# Side-chain replacements in a minibinder against a YfiR family protein

The target was a YfiR family protein from Desulfobacter hydrogenophilus.

Target sequence: MAVLIYLYNFSKFIRWPAKAFNNEDELFVIGVVGKDAFLEISAVLESGKIGTHDISVRYYSKIDEIKGCHLLYIHQKTPDFWQPLIRKLKNSGTVMVGEASTFARQGGMIQFMTIKNKLRFIINFKAVKAAGFDLDSRLLSLALELIK

Starting binder sequence: DSEDEKIIKALYKGLKVLRRDIKIAKRAIKELRKSGGSSEGSKEIKFLEKVIEVLNSIIDIAFFRLFIIVIFSDD

Predicted starting complex, target first:
């Protein structure tokens, strides 16, 4: 439940450049890497829009499959998987969200963490700015930490 | 707590209804465009487009409220 709420709001509060889309009818793609146990996530997320773009959720099992993804949720804590993925995607126009404990500090953009049974997040501001994304100040103010 | 859980469940159920209503409205617009360009059909299309715009705004408000509830909820 909390993950899908956060992903929708991340999608809303990121300033997406015009070049991220080829036309008005193009889907806004939220990618999920990991278990298919998040099928409920796609139904709820696809009820909304980002600008003129309907939300579409795609599930990936391999790094090579990831194409045309705007927001990527990495539900895989194995560093051998997500470390190469960060390097591959850092300049691809994809915003990355991970849950591994070192994800943000190792160049990931947004990292989930659990504090006292609450799902919170930290933002690697340096990585976000280096990738050319701009985040709404409301999203920044809600982060537990900004890595500068 | 149980009050936040009730609000979350109600909003989730409402999101599913809003998605259904948007799909119905989009289908109706598609059928009206196939039927031709009468002035009554054009007025009905504009009304349905406004309904969709309002429903999308409600979806955004619901997700933002859920965002605040999850961040600031007590255990």
């Amino acid at each position: 439940m909390a993950v899908l709420i956060y992903l929708y709001n991340f999608s809303k509060f990121i300033r997406w450049p015009a070049k991220a889309f080829n036309n008005e009818d193009e889907l806004f793609v939220i990618g999920v890497v990991g278990k298919d146990a998040f099928l409920e996530i796609s139904a709820v997320l696809e009820s909304g829009k980002i600008g003129t773009h309907d939300i579409s959720v795609r599930y990936y099992s391999k790094i090579d499959e990831i194409k045309g993804c705007h927001l990527l949720y990495i539900h895989q804590k194995t560093p051998d998987f997500w470390q190469p993925l960060i390097r591959k995607l850092k300049n691809s126009g994809t915003v990355m969200v991970g849950e591994a404990s070192t994800f943000a500090r190792q160049g990931g953009m947004i990292q989930f963490m659990t504090i006292k049974n609450k799902l919170r997040f930290i933002i690697n501001f340096k990585a976000v700015k280096a990738a050319g994304f701009d985040l709404d100040s409301r999203l920044l103010s809600l982060a537990l930490e900004l890595i500068k | 707590d149980s009050e936040d859980e009730k609000i979350i469940k109600a909003l989730y159920k409402g999101l599913k209804v809003l998605r259904r209503d948007i799909k119905i409205a989009k289908r109706a617009i598609k059928e009206l465009r196939k039927s031709g360009g009468s002035s009554e059909g054009s007025k009905e299309i504009k009304f349905l487009e406004k309904v969709i715009e309002v429903l999308n705004s409600i979806i955004d408000i619901a997700f933002f409220r859920l965002f605040i509830i999850v961040i600031f909820s007590d255990d």

All structures and binding effects described here were computed, and none was measured.

Round 1. The pair p.Arg19Lys + p.Ser73Asp was worth a look, because it was predicted to impair binding. Arg19, in the binder's first helix, had hydrogen-bonded to the backbone of target Ala43 and rested against target Ser47. Ser73, in the binder's tail, had made a backbone hydrogen bond with target Lys118. The variant could not be placed reliably on the target, and neither replacement could be blamed alone.

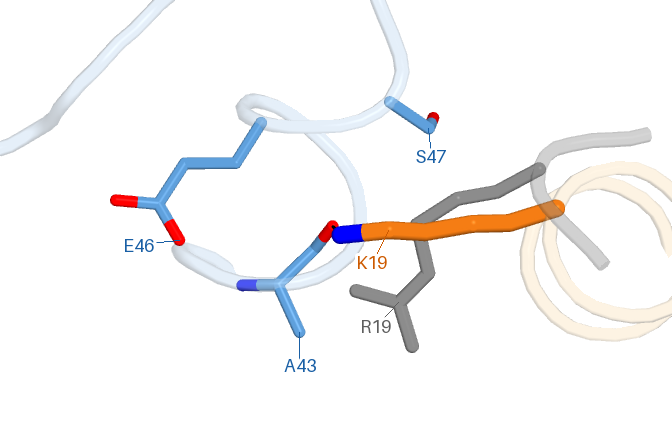
Close-up of p.Arg19Lys, with the old side chain in gray, the new one in orange, and target Ala43, Glu46 and Ser47 in blue. Dashes in these pictures mark polar contacts in a single prediction; a bond that most other predictions lack is treated as absent in the text.

Round 2. In silico, the affinity of the p.Asp60Val + p.Phe67Met variant declined relative to the running best, still the starting design. In the binder's second helix, Asp60 had hydrogen-bonded to target Tyr8 and touched Lys12, while binder Phe67 had sat among target Tyr6, Asn9, Phe121, Leu139 and Leu142. No dependable complex emerged. Losing either the carboxylate or the aromatic ring could have been responsible.

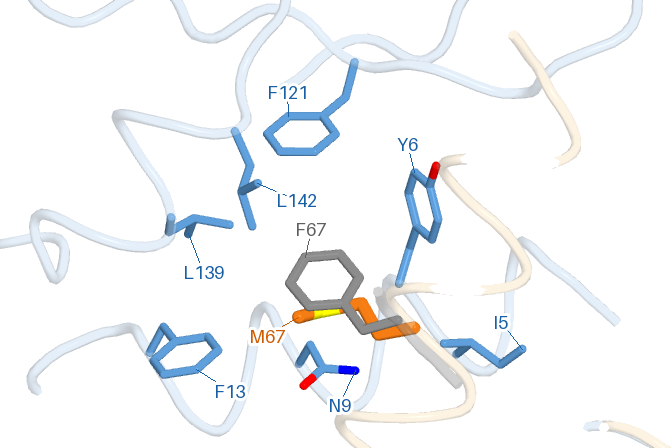
The p.Phe67Met replacement, laid onto the earlier design's pose, among target Tyr6, Asn9, Phe121, Leu139 and Leu142.

Round 3. With p.Asn56Pro in this binder, predicted binding went down. Asn56 had lain against target Lys49, and the variant had no well-defined binding position. Proline lacks the backbone amide hydrogen that a helix relies on, so it may have distorted the second helix.

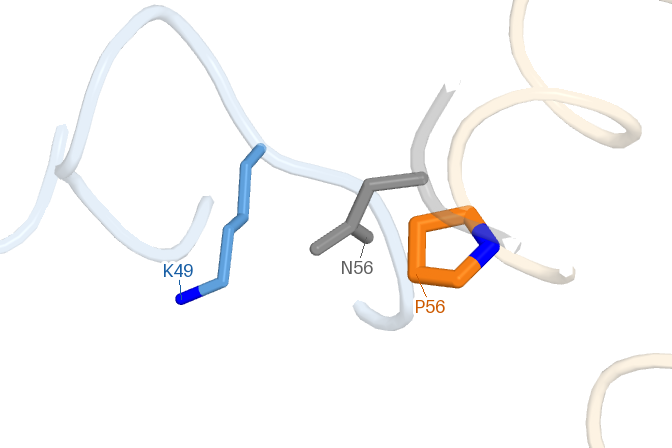
The p.Asn56Pro replacement beside target Lys49.

Round 4. The replacement p.Val70Phe merited a look, because it weakened modelled binding. Val70, late in the second helix, had touched target Tyr6. A rigid phenyl ring may have been too bulky there, although the modelled complex was too uncertain to establish a clash.

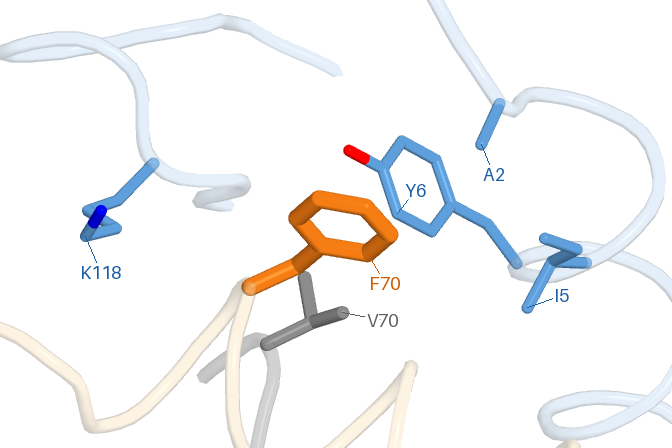
The p.Val70Phe replacement with target Ala2, Ile5, Tyr6 and Lys118.

Round 5. The computed affinity of the p.Asn56Tyr variant fell below that of the running best. A large aromatic side chain replaced the small amide next to target Lys49, and no trustworthy pose resulted. Tyrosine lacks proline's backbone problem, so its size or shape was the likelier difficulty.

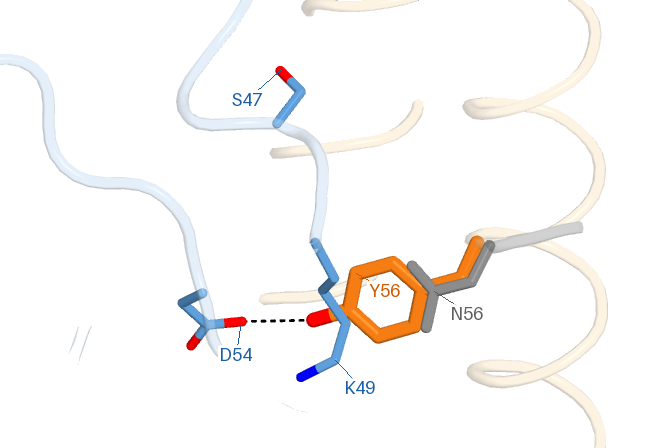
The p.Asn56Tyr replacement with target Ser47, Lys49 and Asp54.

Round 6. When p.Phe67Pro was made, predicted binding dropped. It removed the ring that had reached target Tyr6, Phe121 and the nearby leucines, and it put a helix breaker into the second helix. Either effect could have explained why the variant found no convincing placement.

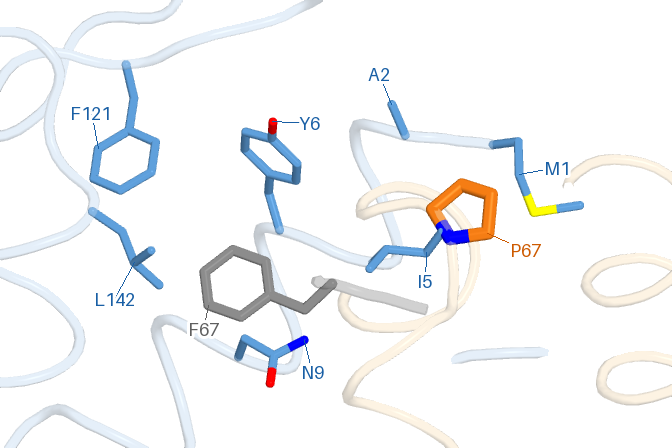
The p.Phe67Pro replacement, laid onto the earlier design's pose, with target Ile5, Tyr6, Asn9, Phe121 and Leu142.

Round 7. The replacement p.Asp75Asn was worth noting, because it was predicted to impair binding. Asp75, the binder's last residue, had leaned on target Lys118. Asparagine keeps the shape but drops the charge, which may have weakened an attraction to that lysine. This remained tentative, since no salt bridge had been modelled there and the variant's pose was uncertain.

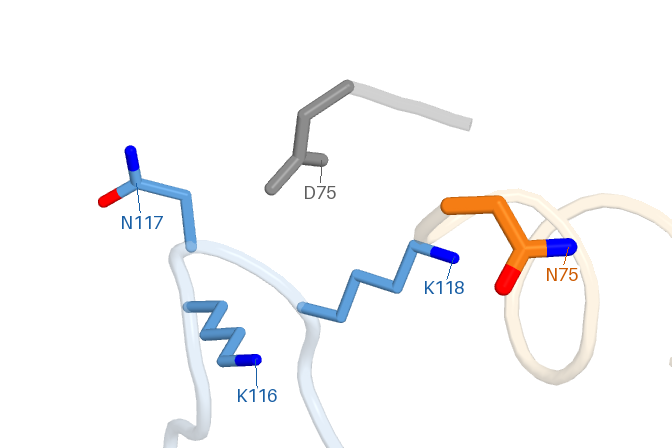
The p.Asp75Asn replacement, laid onto the earlier design's pose, near target Lys116, Asn117 and Lys118.

Round 8. In silico, the p.Phe67Val variant's affinity declined relative to the running best. Its contacts could not be assigned with confidence. Valine is hydrophobic but short, and it probably could not span the space between target Tyr6, Phe121, Leu139 and Leu142 as phenylalanine had.

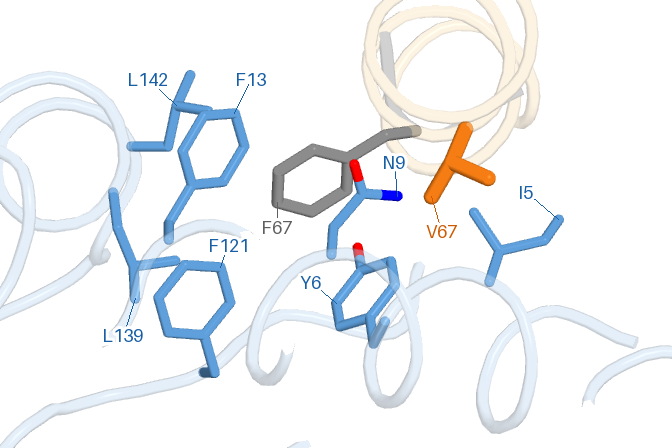
The p.Phe67Val replacement, laid onto the earlier design's pose, among target Tyr6, Phe121, Leu139 and Leu142.

Round 9. With p.Phe64Ala in the binder, expected binding went down. Phe64, in the second helix, had packed against target Phe13, and the variant lacked a reliable pose. A methyl group offers little surface to an aromatic neighbour, so the loss of that pairing was a plausible cause.

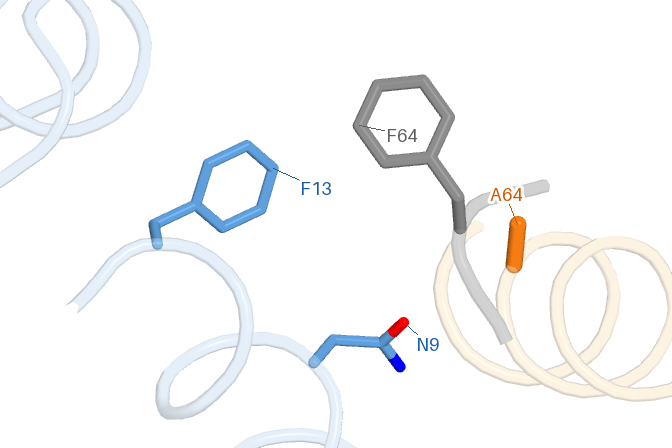
The p.Phe64Ala replacement with target Asn9 and Phe13.

Round 10. The replacement p.Phe72Tyr was worth a look, because it was predicted to improve binding. At the end of the second helix, both the old and the new ring lay against target Leu142, so the contacts did not explain the gain. The added hydroxyl may have suited a partly exposed position. This variant became the running best.

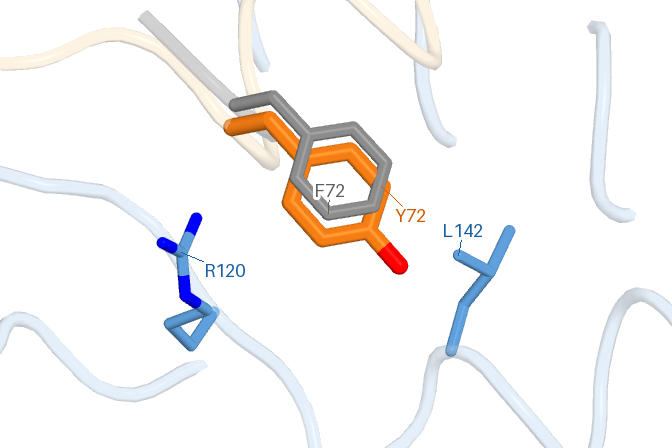
The p.Phe72Tyr replacement with target Arg120 and Leu142.

Round 11. The computed affinity of the p.Ile71Phe variant fell far below that of the new running best. Ile71, in the second helix, had bridged target Tyr6 and Leu142, and the variant could not be positioned with confidence. Binder Phe67 touched the same two residues, so there may have been no room for another ring.

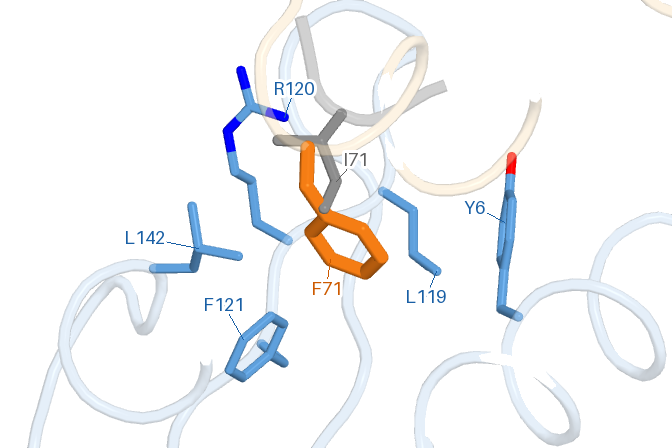
The p.Ile71Phe replacement with target Tyr6, Phe121 and Leu142.

Round 12. When p.Phe64Arg was made, predicted binding went down sharply. A flexible, charged side chain replaced the ring facing target Phe13, and no credible complex emerged. Arginine can stack on aromatic rings, but this result and the earlier alanine suggested that the site favored a large nonpolar partner.

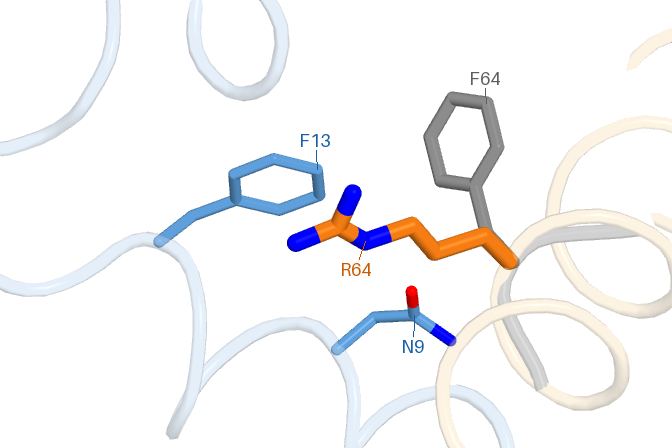
The p.Phe64Arg replacement with target Asn9 and Phe13.

Round 13. The replacement p.Arg19Ser merited a look, because it greatly strengthened modelled binding. In the running best, Arg19 had only rested against target Ala43 and Ser47. Serine hydrogen-bonded to both, reaching Ala43 through that residue's backbone, and binder Ile59 gained contact with target Tyr8. A short hydroxyl side chain probably fitted this polar spot more closely than a long, charged one. The replacement was carried forward alongside p.Phe72Tyr.

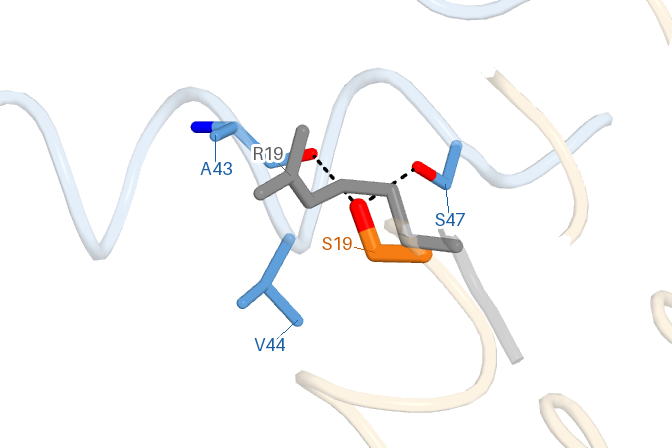
The p.Arg19Ser replacement with target Ala43, Val44 and Ser47.

Round 14. In silico, p.Phe67Val, now made in the updated binder, lowered affinity steeply relative to the running best. Phe67 had by then added target Ile5 to its original partners, and the valine variant again had no dependable pose. The gains elsewhere apparently could not make up for the missing ring.

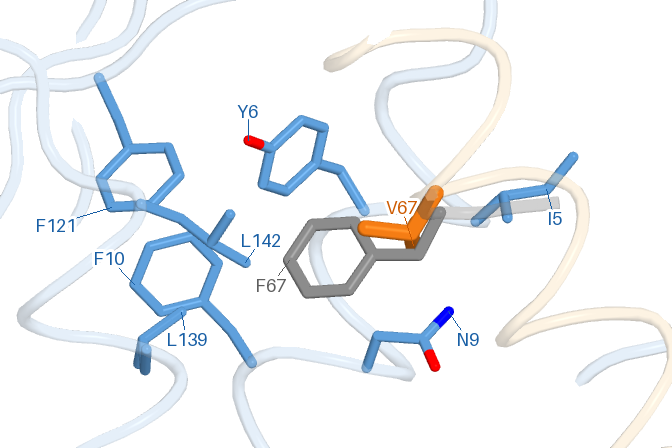
The p.Phe67Val replacement among target Ile5, Tyr6, Asn9, Phe121, Leu139 and Leu142.

Round 15. With p.Asp60Gly in the binder, predicted binding dropped heavily. Asp60 had packed against and hydrogen-bonded to target Tyr8 while forming a salt bridge with target Lys12. The variant's placement was unresolved. Glycine can supply none of those side-chain interactions and also tends to loosen helices, so both effects may have contributed.

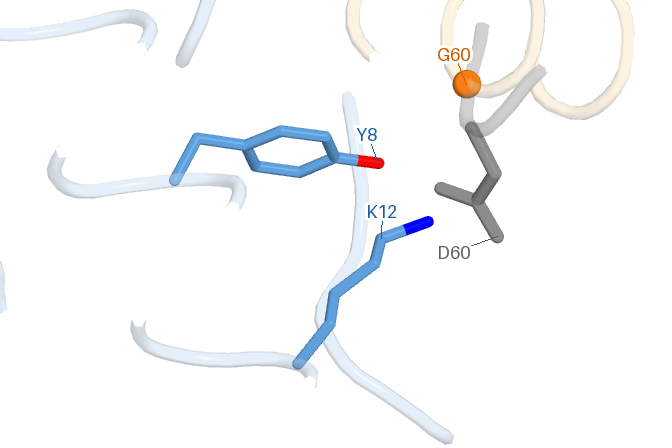
The p.Asp60Gly replacement with target Tyr8 and Lys12.

Round 16. The replacement p.Phe63Leu was worth noting, because it was predicted to impair binding. Phe63, in the second helix, had contacted target Leu4, Ile5, Tyr8 and Val44. Leucine kept only Tyr8 among these, along with the backbone hydrogen bond to target Asn9. Binder Ser19 picked up target Val44, but binder Asn56 and Ile59 lost touch with target Lys49 and Tyr8, respectively. Leucine seemed too small to bridge the two target helices as the ring had.

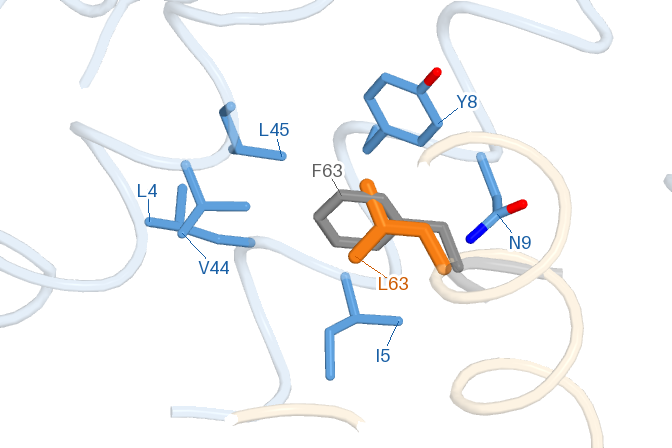
The p.Phe63Leu replacement with target Leu4, Ile5, Tyr8, Asn9, Val44 and Leu45.

Round 17. The computed affinity of the p.Glu53Ser + p.Asn56Gln variant improved over the running best. Position 53, in the second helix, had no steady target contact before or after. Gln56 kept the contact with target Lys49 and added a hydrogen bond to the backbone of target Ser47. Binder Asp60 also gained packing against target Lys12, and binder Phe63 against target Leu45. Glutamine's extra methylene may have brought its amide within reach, but neither replacement was tested alone. Both were carried forward.

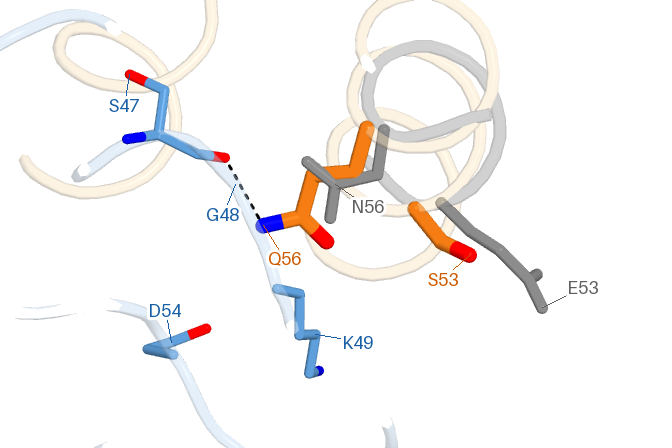
The p.Glu53Ser + p.Asn56Gln replacements with target Ser47, Gly48, Lys49 and Asp54.

Round 18. When p.Val70Leu was made, predicted binding stayed about the same. Leucine kept valine's contact with target Tyr6 and also reached target Ala2 and Ile5, while binder Phe67 lost its contact with that isoleucine. The gain and the loss may have cancelled, with flexible leucine fitting where phenylalanine apparently had not. The running best kept Val70.

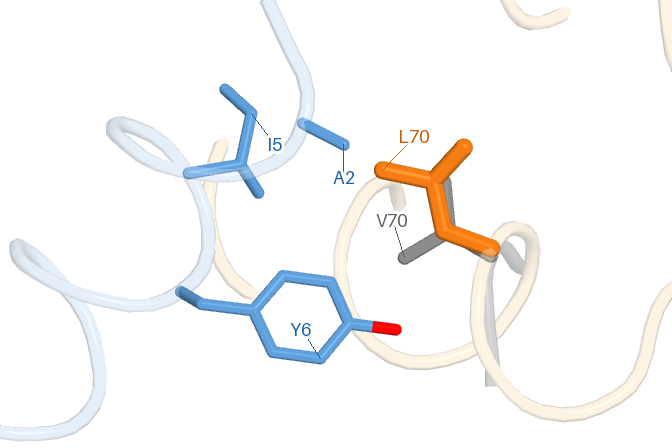
The p.Val70Leu replacement with target Ala2, Ile5 and Tyr6.

The best design overall came from round 17 and carried p.Arg19Ser + p.Glu53Ser + p.Asn56Gln + p.Phe72Tyr. It was predicted to bind far better than the starting design, and its interface was modelled with confidence.

Final binder sequence: DSEDEKIIKALYKGLKVLSRDIKIAKRAIKELRKSGGSSEGSKEIKFLEKVISVLQSIIDIAFFRLFIIVIYSDD

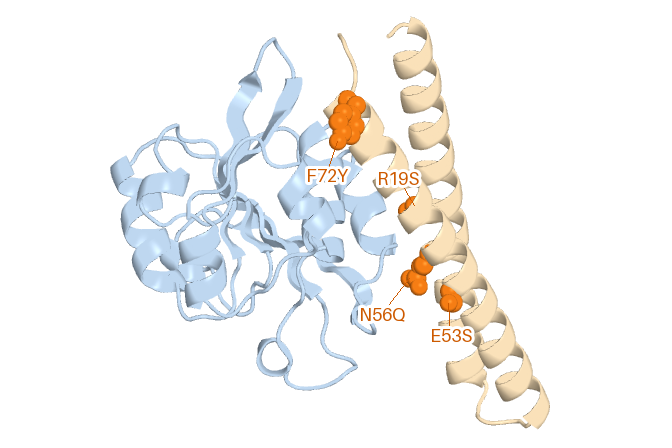
The whole final complex, with the target in pale blue, the binder in pale orange, and the side chains that differ from the start as orange spheres.

The predictions favored an aromatic, hydrophobic face on the binder's second helix. Binder Phe63 spanned target Leu4, Ile5, Tyr8, Val44 and Leu45, binder Phe64 met target Phe13, and binder Phe67 lay among target Ile5, Tyr6, Asn9, Phe121, Leu139 and Leu142. Every variant that gave up one of these rings fared worse. Beside target Tyr6, aliphatic side chains were preferred: valine or leucine at binder position 70 and isoleucine at 71. At binder position 72, against target Leu142, tyrosine was favored over phenylalanine.

Around that face, the predictions favored polar side chains of suitable length. Binder Asp60 paired with target Tyr8 and Lys12, while binder Ser19 and Gln56 both hydrogen-bonded to target Ser47, although the glutamine was only tested together with binder Ser53. The salt bridge from binder Lys26 to target Asp54 was present at the start and the end but was never probed.

The changes to avoid in the binder, on these predictions, were proline in the second helix, aromatic bulk at positions 56, 70 and 71, smaller or charged substitutes for the three interface phenylalanines, and removal of the acidic side chain at position 60 or 75.